# Mutating a minibinder against Lapidilactobacillus concavus lysozyme

Target, lysozyme from Lapidilactobacillus concavus: MIDISSYQSGLTQANFNKMKALGVQTVIVKLTEGTTYTNPAAAQQIRFAKNAGLSIRVYHYARFNTPALAAAEARYFAKVAKSLGLSSNTMFYADMEEGVTATSDVVSNLRTFFNTLSSAGFSNHGTYTGHGYRYCDQIVNVLGKSRAWIAQYP

Starting minibinder: ETTRERAELAFELASGGKARPTPEELERFLAALERRGFDFSSPDAFFSQFNELLPELRRDVAAILQ

Here is the predicted structure of the unmutated complex.
Amino acid sequence: MIDISSYQSGLTQANFNKMKALGVQTVIVKLTEGTTYTNPAAAQQIRFAKNAGLSIRVYHYARFNTPALAAAEARYFAKVAKSLGLSSNTMFYADMEEGVTATSDVVSNLRTFFNTLSSAGFSNHGTYTGHGYRYCDQIVNVLGKSRAWIAQYP
Amino acid sequence: ETTRERAELAFELASGGKARPTPEELERFLAALERRGFDFSSPDAFFSQFNELLPELRRDVAAILQ
């Protein structure tokens, strides 16, 4: 599984075809961050991944530290996902790395985020975080290991 | 052969899709992957390590392209 964001905006259809040929099965595409940012390459990356026969998951880089922000960010994530035609069963990740999100309310805020996604029609959720994230264990305990992807990021 | 193809793809991905390696650049990148203990025996192992070490690989590619 390979993570893709605007950093990889230069990738072509040939690159995605090579991913598939060399044993990649799934790509995770960044859609949104906060309430205002959309990955400008997302539509192209999703199109290339579909054409290559890759499975697609998506993620949102979280900046929320209150229930109101969690709901707003989930609505934005869902809005962009709908505009890109993503199916209701697509795996949606909350990327929990940003320091402002690491509050004692993180589990409650995540539940608000996921509940808001479900209300928008997207009920397949996961969390993406690293070992250095303060509440990594609490997130894993809430979601279970099968829905938490623990990775190292810059 | 497959090892080289995966390394070439990893170089391209770590460059953001902005560069393809010359043969010399690929050899330097292969050395970096070997130094970092990449497992070339399966795609799952290789690309899992790629995701974990992407920040380091981005720096390796930048240094090679310099």

All structures and binding effects here were predicted from modelled interfaces, not measured.

## 1. R6L

With R6L, predicted binding went up sharply. In the binder's first helix, arginine had rested against target L22, whereas leucine only grazed it. Elsewhere, binder N51 gained contact with target D3, and binder E52 hydrogen-bonded to the backbone of target Q152. Removing a charge beside a hydrophobic residue may have helped the binder settle. This design became the template.

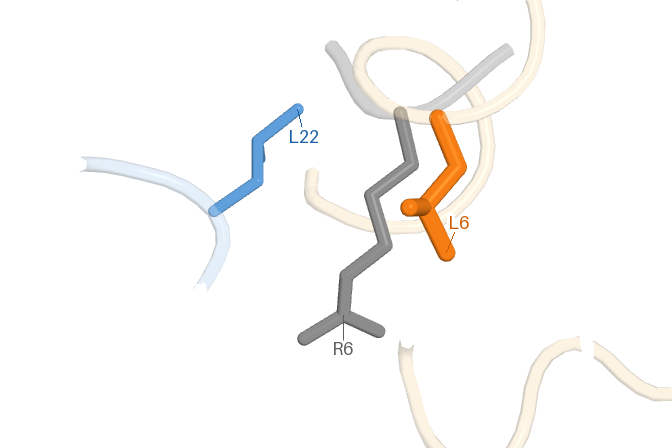
R6L beside target L22, with the old side chain gray, the new one orange and target residues blue. Here and below, any dashes link polar atoms that lie close in one sampled model; the text follows the consensus of the predictions, so the two can differ.

## 2. F47M/L54N

With F47M/L54N, affinity was expected to decrease greatly. In the third helix, F47 had covered target I2 and V24, but methionine reached only I2. Position 54 merely brushed target Q8 either way. Poorer hydrophobic coverage was a plausible cause, though the mutations were not separated.

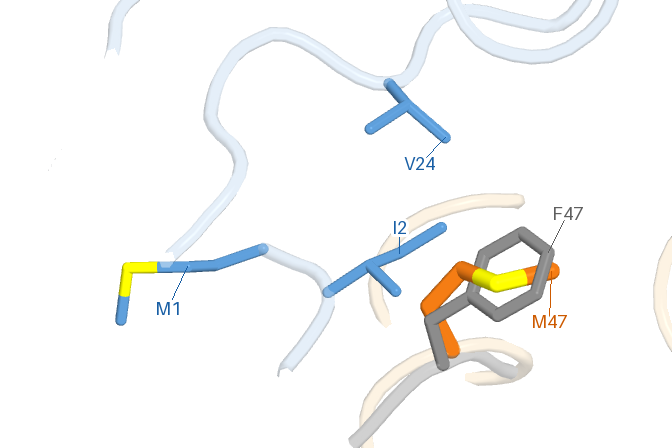
F47M with target M1, I2 and V24.

## 3. K18R/E52R

By the model's reckoning, K18R/E52R was a stronger binder than the template. The binder's loop residue K18 had lacked a steady partner, while arginine hydrogen-bonded to target S9 and the backbone of Y7. R52 kept glutamate's backbone bond to target Q152 but lost the bond to Y153 and contact with A151. The new loop bonds may have outweighed those losses. Both mutations were carried forward.

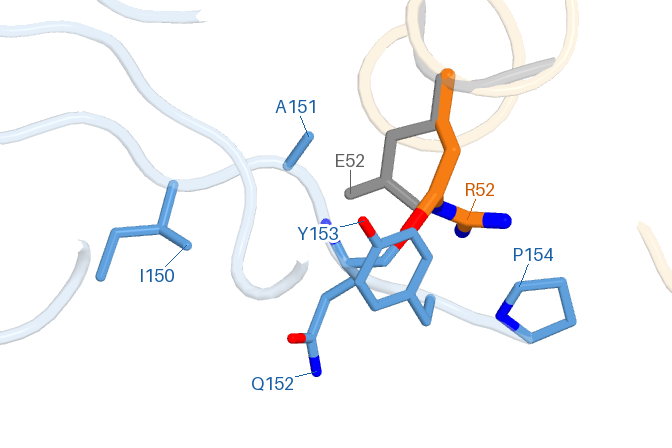
E52R with target I150 through P154.

## 4. G17A/R58H

The G17A/R58H variant was built from the new template and was modelled as much the weaker binder. Histidine preserved arginine's contacts with target Y7, and A17 met target L11. However, binder G16 lost its backbone bond to target G10, and binder R18 lost its bonds to target Y7 and S9. Glycine permits backbone angles that alanine resists, so the loop may have been strained, though H58 could also have contributed.

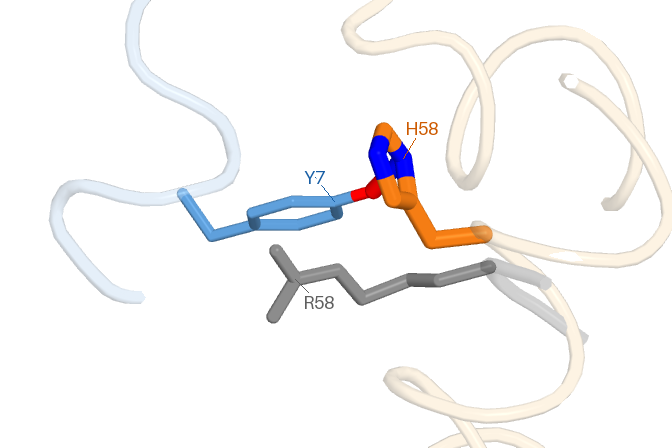
R58H beside target Y7.

## 5. R52P/P55N

The R52P/P55N change was predicted to be roughly neutral for binding. Proline gave up arginine's hydrogen bond to target Q152 and lay against A151 and Y153. Neither residue at binder position 55 engaged the target steadily. The bond to Q152 appeared dispensable, and the template stayed unchanged.

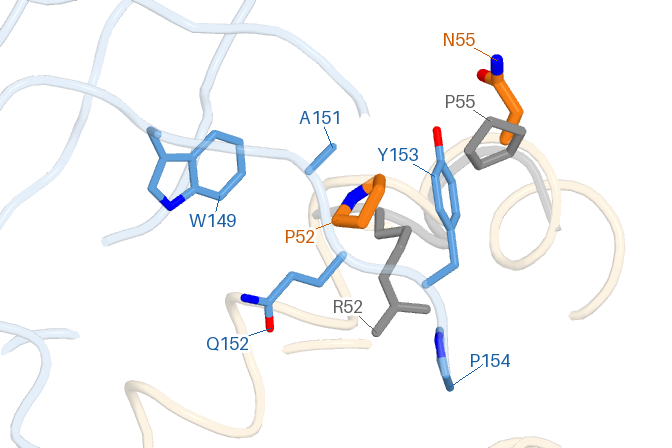
R52P and P55N with target W149 and A151 through P154.

## 6. P43A

With P43A, computed binding stayed about level. Alanine sat against target G23 just as proline had, and binder L6 drew closer to target L22. Either compact side chain seemed sufficient in this part of the third helix. The template kept proline.

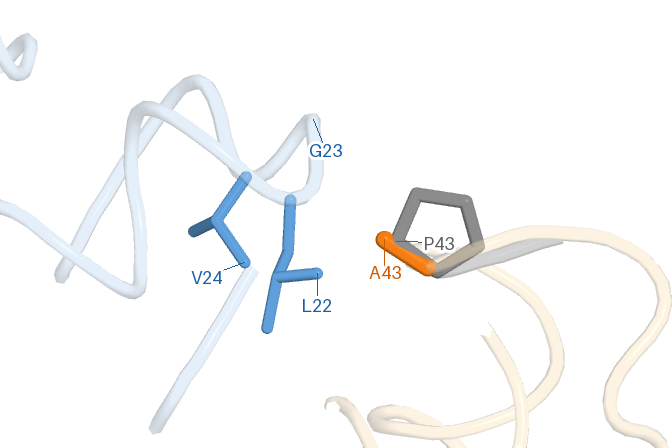
P43A with target L22, G23 and V24.

## 7. L9E/F47Y

L9E/F47Y was expected to cut affinity steeply. Binder L9 had nestled among target K18, M19 and L22, and F47 against target I2 and V24. The variant could not be placed reliably, so its contacts were unknown. Burying a carboxylate or hydroxyl against nonpolar groups is costly, and either mutation could have been responsible.

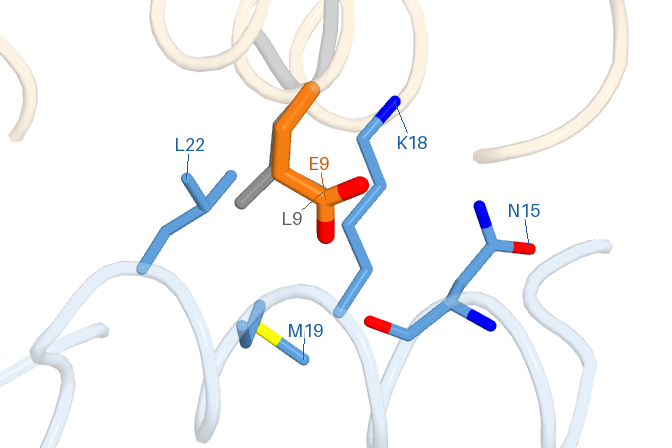
L9E with target N15, K18, M19 and L22.

## 8. R58Y

The model rated R58Y a weaker binder than the template. Tyrosine still leaned on target Y7 but hydrogen-bonded to Q8 instead. Binder L13 gained a backbone bond to target Q8, while binder R52 lost its bond to target Q152. A flexible, positively charged side chain may have suited Y7's aromatic ring better than another ring did.

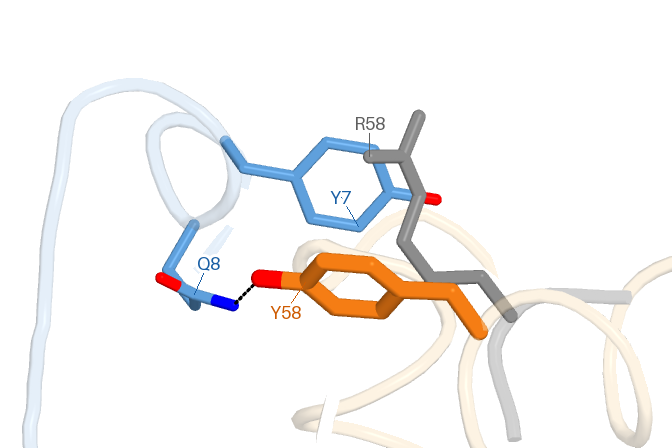
R58Y with target Y7 and Q8.

## 9. L6R/R52E

The L6R/R52E variant restored two starting residues and was predicted to be far weaker than the template. R6 pressed against target L22 again, yet binder L13 lost contact with target I2. E52 touched target Q152 but lacked arginine's hydrogen bond and its contact with Y153. The result fitted the preference for leucine in design 1, without excluding a cost from E52.

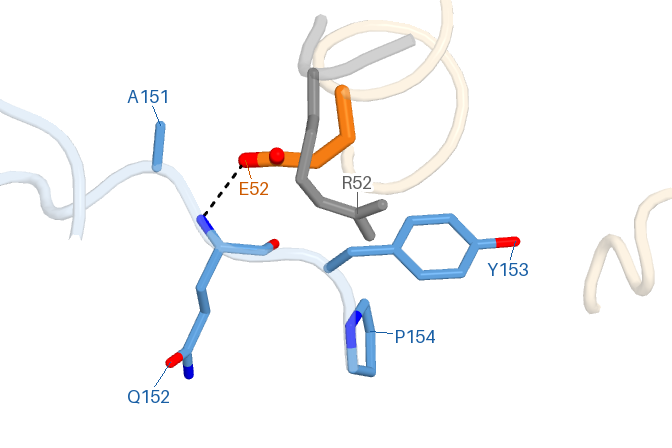
R52E with target A151 through P154.

## 10. E12N/F47M

The E12N/F47M change badly hurt modelled binding. Binder E12 had hydrogen-bonded to target N15 and formed a salt bridge with target K18, which neutral asparagine could not reproduce. F47 had covered target I2 and V24. No dependable binding arrangement emerged. F47M had now appeared in two much weaker designs, though never alone.

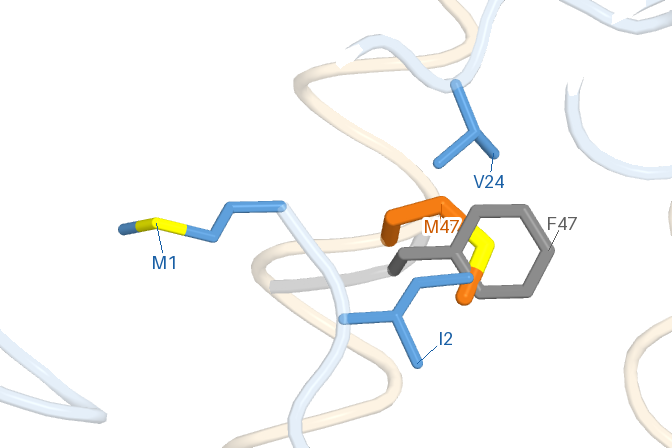
F47M with target M1, I2 and V24.

## 11. N51D/Q66R

With N51D/Q66R, predicted binding went down sharply. Binder N51 had hydrogen-bonded to the backbone of target M1 and D3 and touched W149. The variant docked differently, with D51 forming a salt bridge to target K18. Position 66 had no steady partner in either design. Aspartate lacks asparagine's hydrogen-bond donor and may have been repelled by target D3, making it the likelier cause.

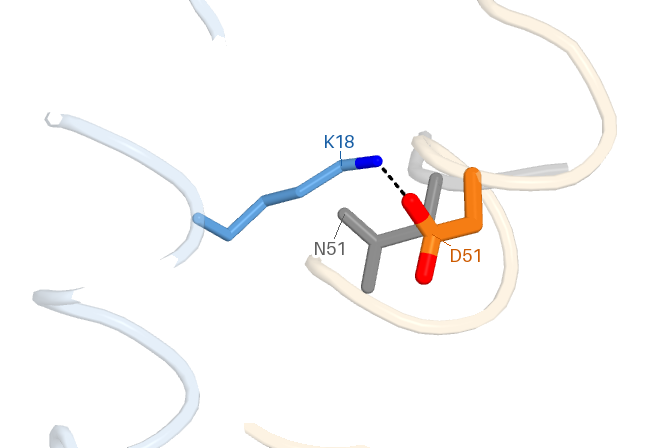
N51D with target K18, showing the old binder laid onto the new pose.

## 12. E8K/R58K

With E8K/R58K, affinity was expected to increase. Binder position 8 lost its salt bridge to target K18, but binder E5 took over that role, and L6 closed against target L22. K58 stayed against target Y7 without arginine's hydrogen bond, and binder R18 lost its bond to target S9. These exchanges did not clearly explain the gain. Both mutations entered the template.

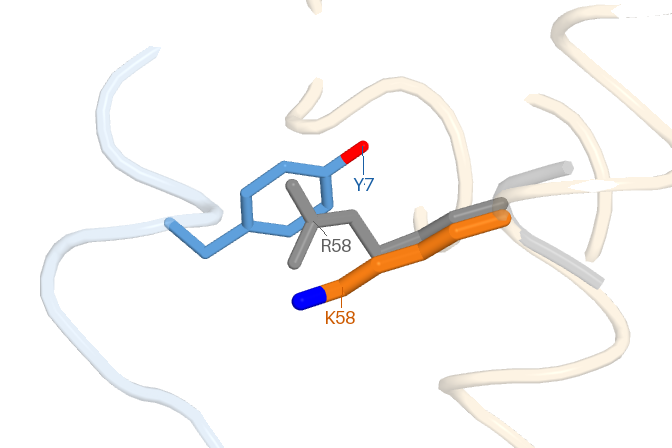
R58K beside target Y7.

## 13. L9S/R18M

By the model's reckoning, L9S/R18M bound far more weakly than the template, and its position on the target was uncertain. Serine offered little of the nonpolar bulk that leucine had set against target K18, M19 and L22. Methionine could not replace arginine's side-chain hydrogen bonding near target Y7. Either loss could have mattered.

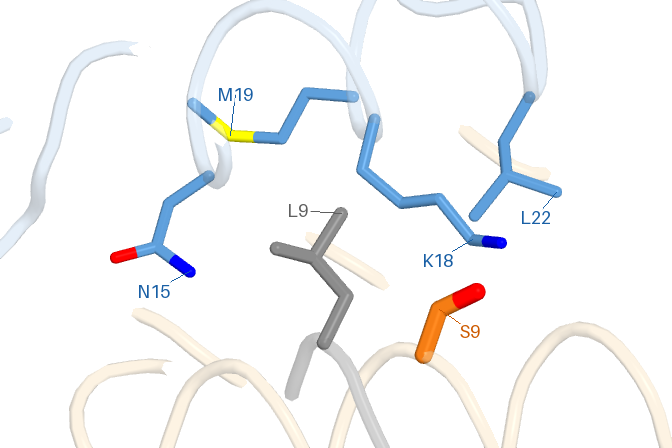
L9S with target N15, K18, M19 and L22.

## 14. R52I

The R52I variant came out neither clearly stronger nor weaker in predicted binding. Isoleucine lay along target A151, Q152 and Y153 without arginine's backbone bond to Q152, and binder L9 lost contact with target K18. As with proline, nonpolar contact seemed an adequate substitute here. The template retained R52.

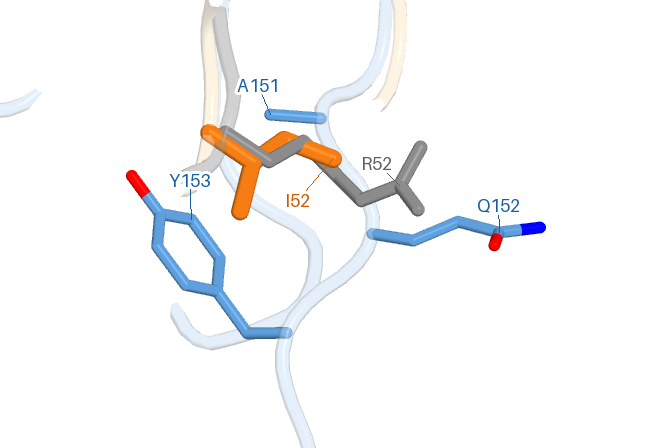
R52I with target A151, Q152 and Y153.

## 15. R52Y/K58L

The R52Y/K58L change hurt computed binding. Tyrosine spread across target A151 through P154 but lost the bond to Q152, while leucine gave up lysine's contact with target Y7. Since position 52 had tolerated other replacements, losing Y7 was the more plausible explanation.

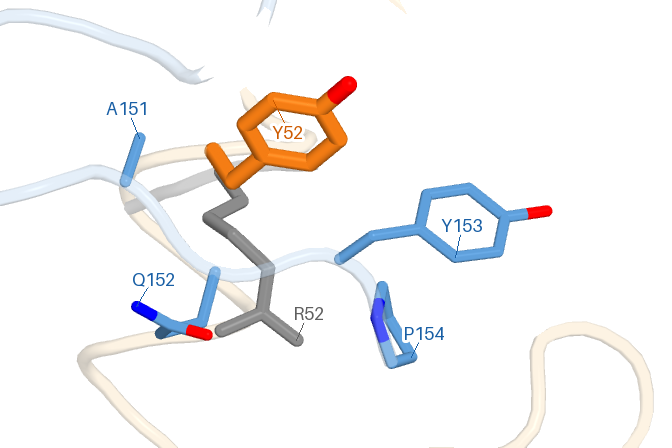
R52Y with target A151 through P154.

## 16. L6R/K58R

With L6R/K58R, predicted binding fell steeply. R6 still touched target L22, and hydrogen bonds returned from binder R58 to target Y7 and from binder R18 to target S9. However, binder N51 and R52 lost close contact with target D3 and Q152, respectively. Arginine at position 6 again accompanied a much weaker design, although K58R may have shared the cost.

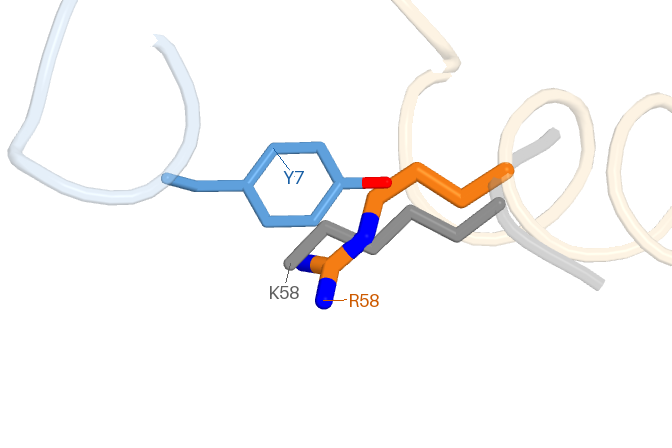
K58R beside target Y7.

## 17. A14I

With A14I, affinity was expected to decrease greatly. This first-helix position kept its backbone bond to target Y7, and binder R18 regained its bond to target S9. Yet binder L9 lost contact with target K18, L13 with target L11, and N51 its bond to target D3. The bulkier, branched side chain probably shifted the helix and loosened the surrounding interface.

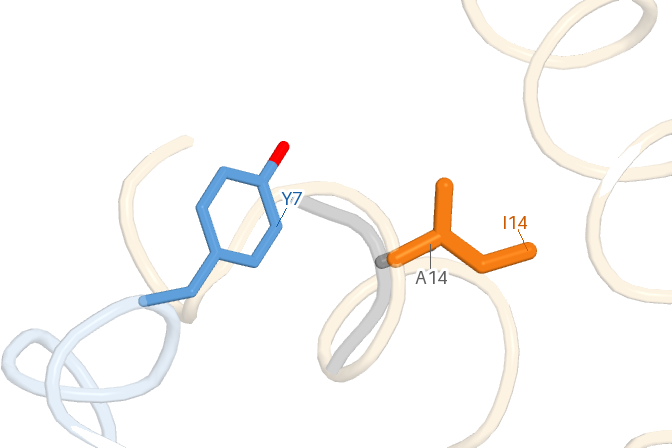
A14I beside target Y7.

## What the predictions favor

The best design overall was design 12, carrying R6L, E8K, K18R, E52R and R58K. It had a confidently modelled interface and was predicted to bind far better than the starting minibinder.

Final sequence: ETTRELAKLAFELASGGRARPTPEELERFLAALERRGFDFSSPDAFFSQFNRLLPELKRDVAAILQ

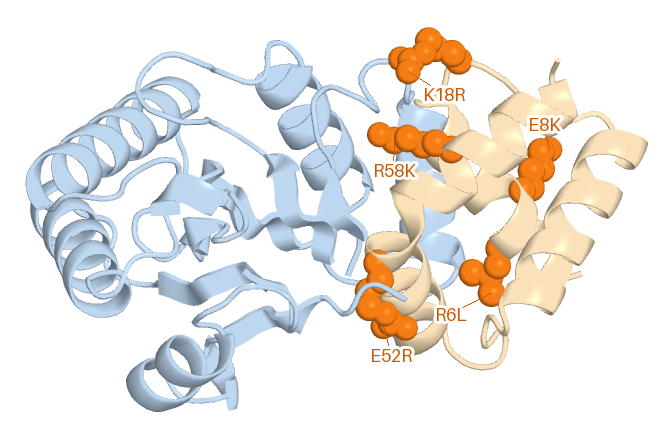
The final complex, with the target pale blue, the binder pale orange and side chains that differ from the start as orange spheres.

The predictions favor a hydrophobic center: binder L6 and L9 at target L22 and its neighbors, L13 at target I2 and L11, and F47 at target I2 and V24. Around it, they favor an acidic partner for target K18, binder E12 at target N15, and neutral N51 at the backbone of target M1 and D3. Near target Y7 through G10, they favor small A14, the G16 and G17 loop, hydrogen-bonding R18 and a long, positive side chain at 58. Several of these preferences rest on paired mutations or on contacts alone.

Binder position 43 accepted alanine, and 52 accepted proline or isoleucine. The predictions argue against arginine at 6, bulk at 14 and tyrosine at 58. More tentatively, they discourage polar residues at 9, replacing F47 or G17, and a negative charge at 51.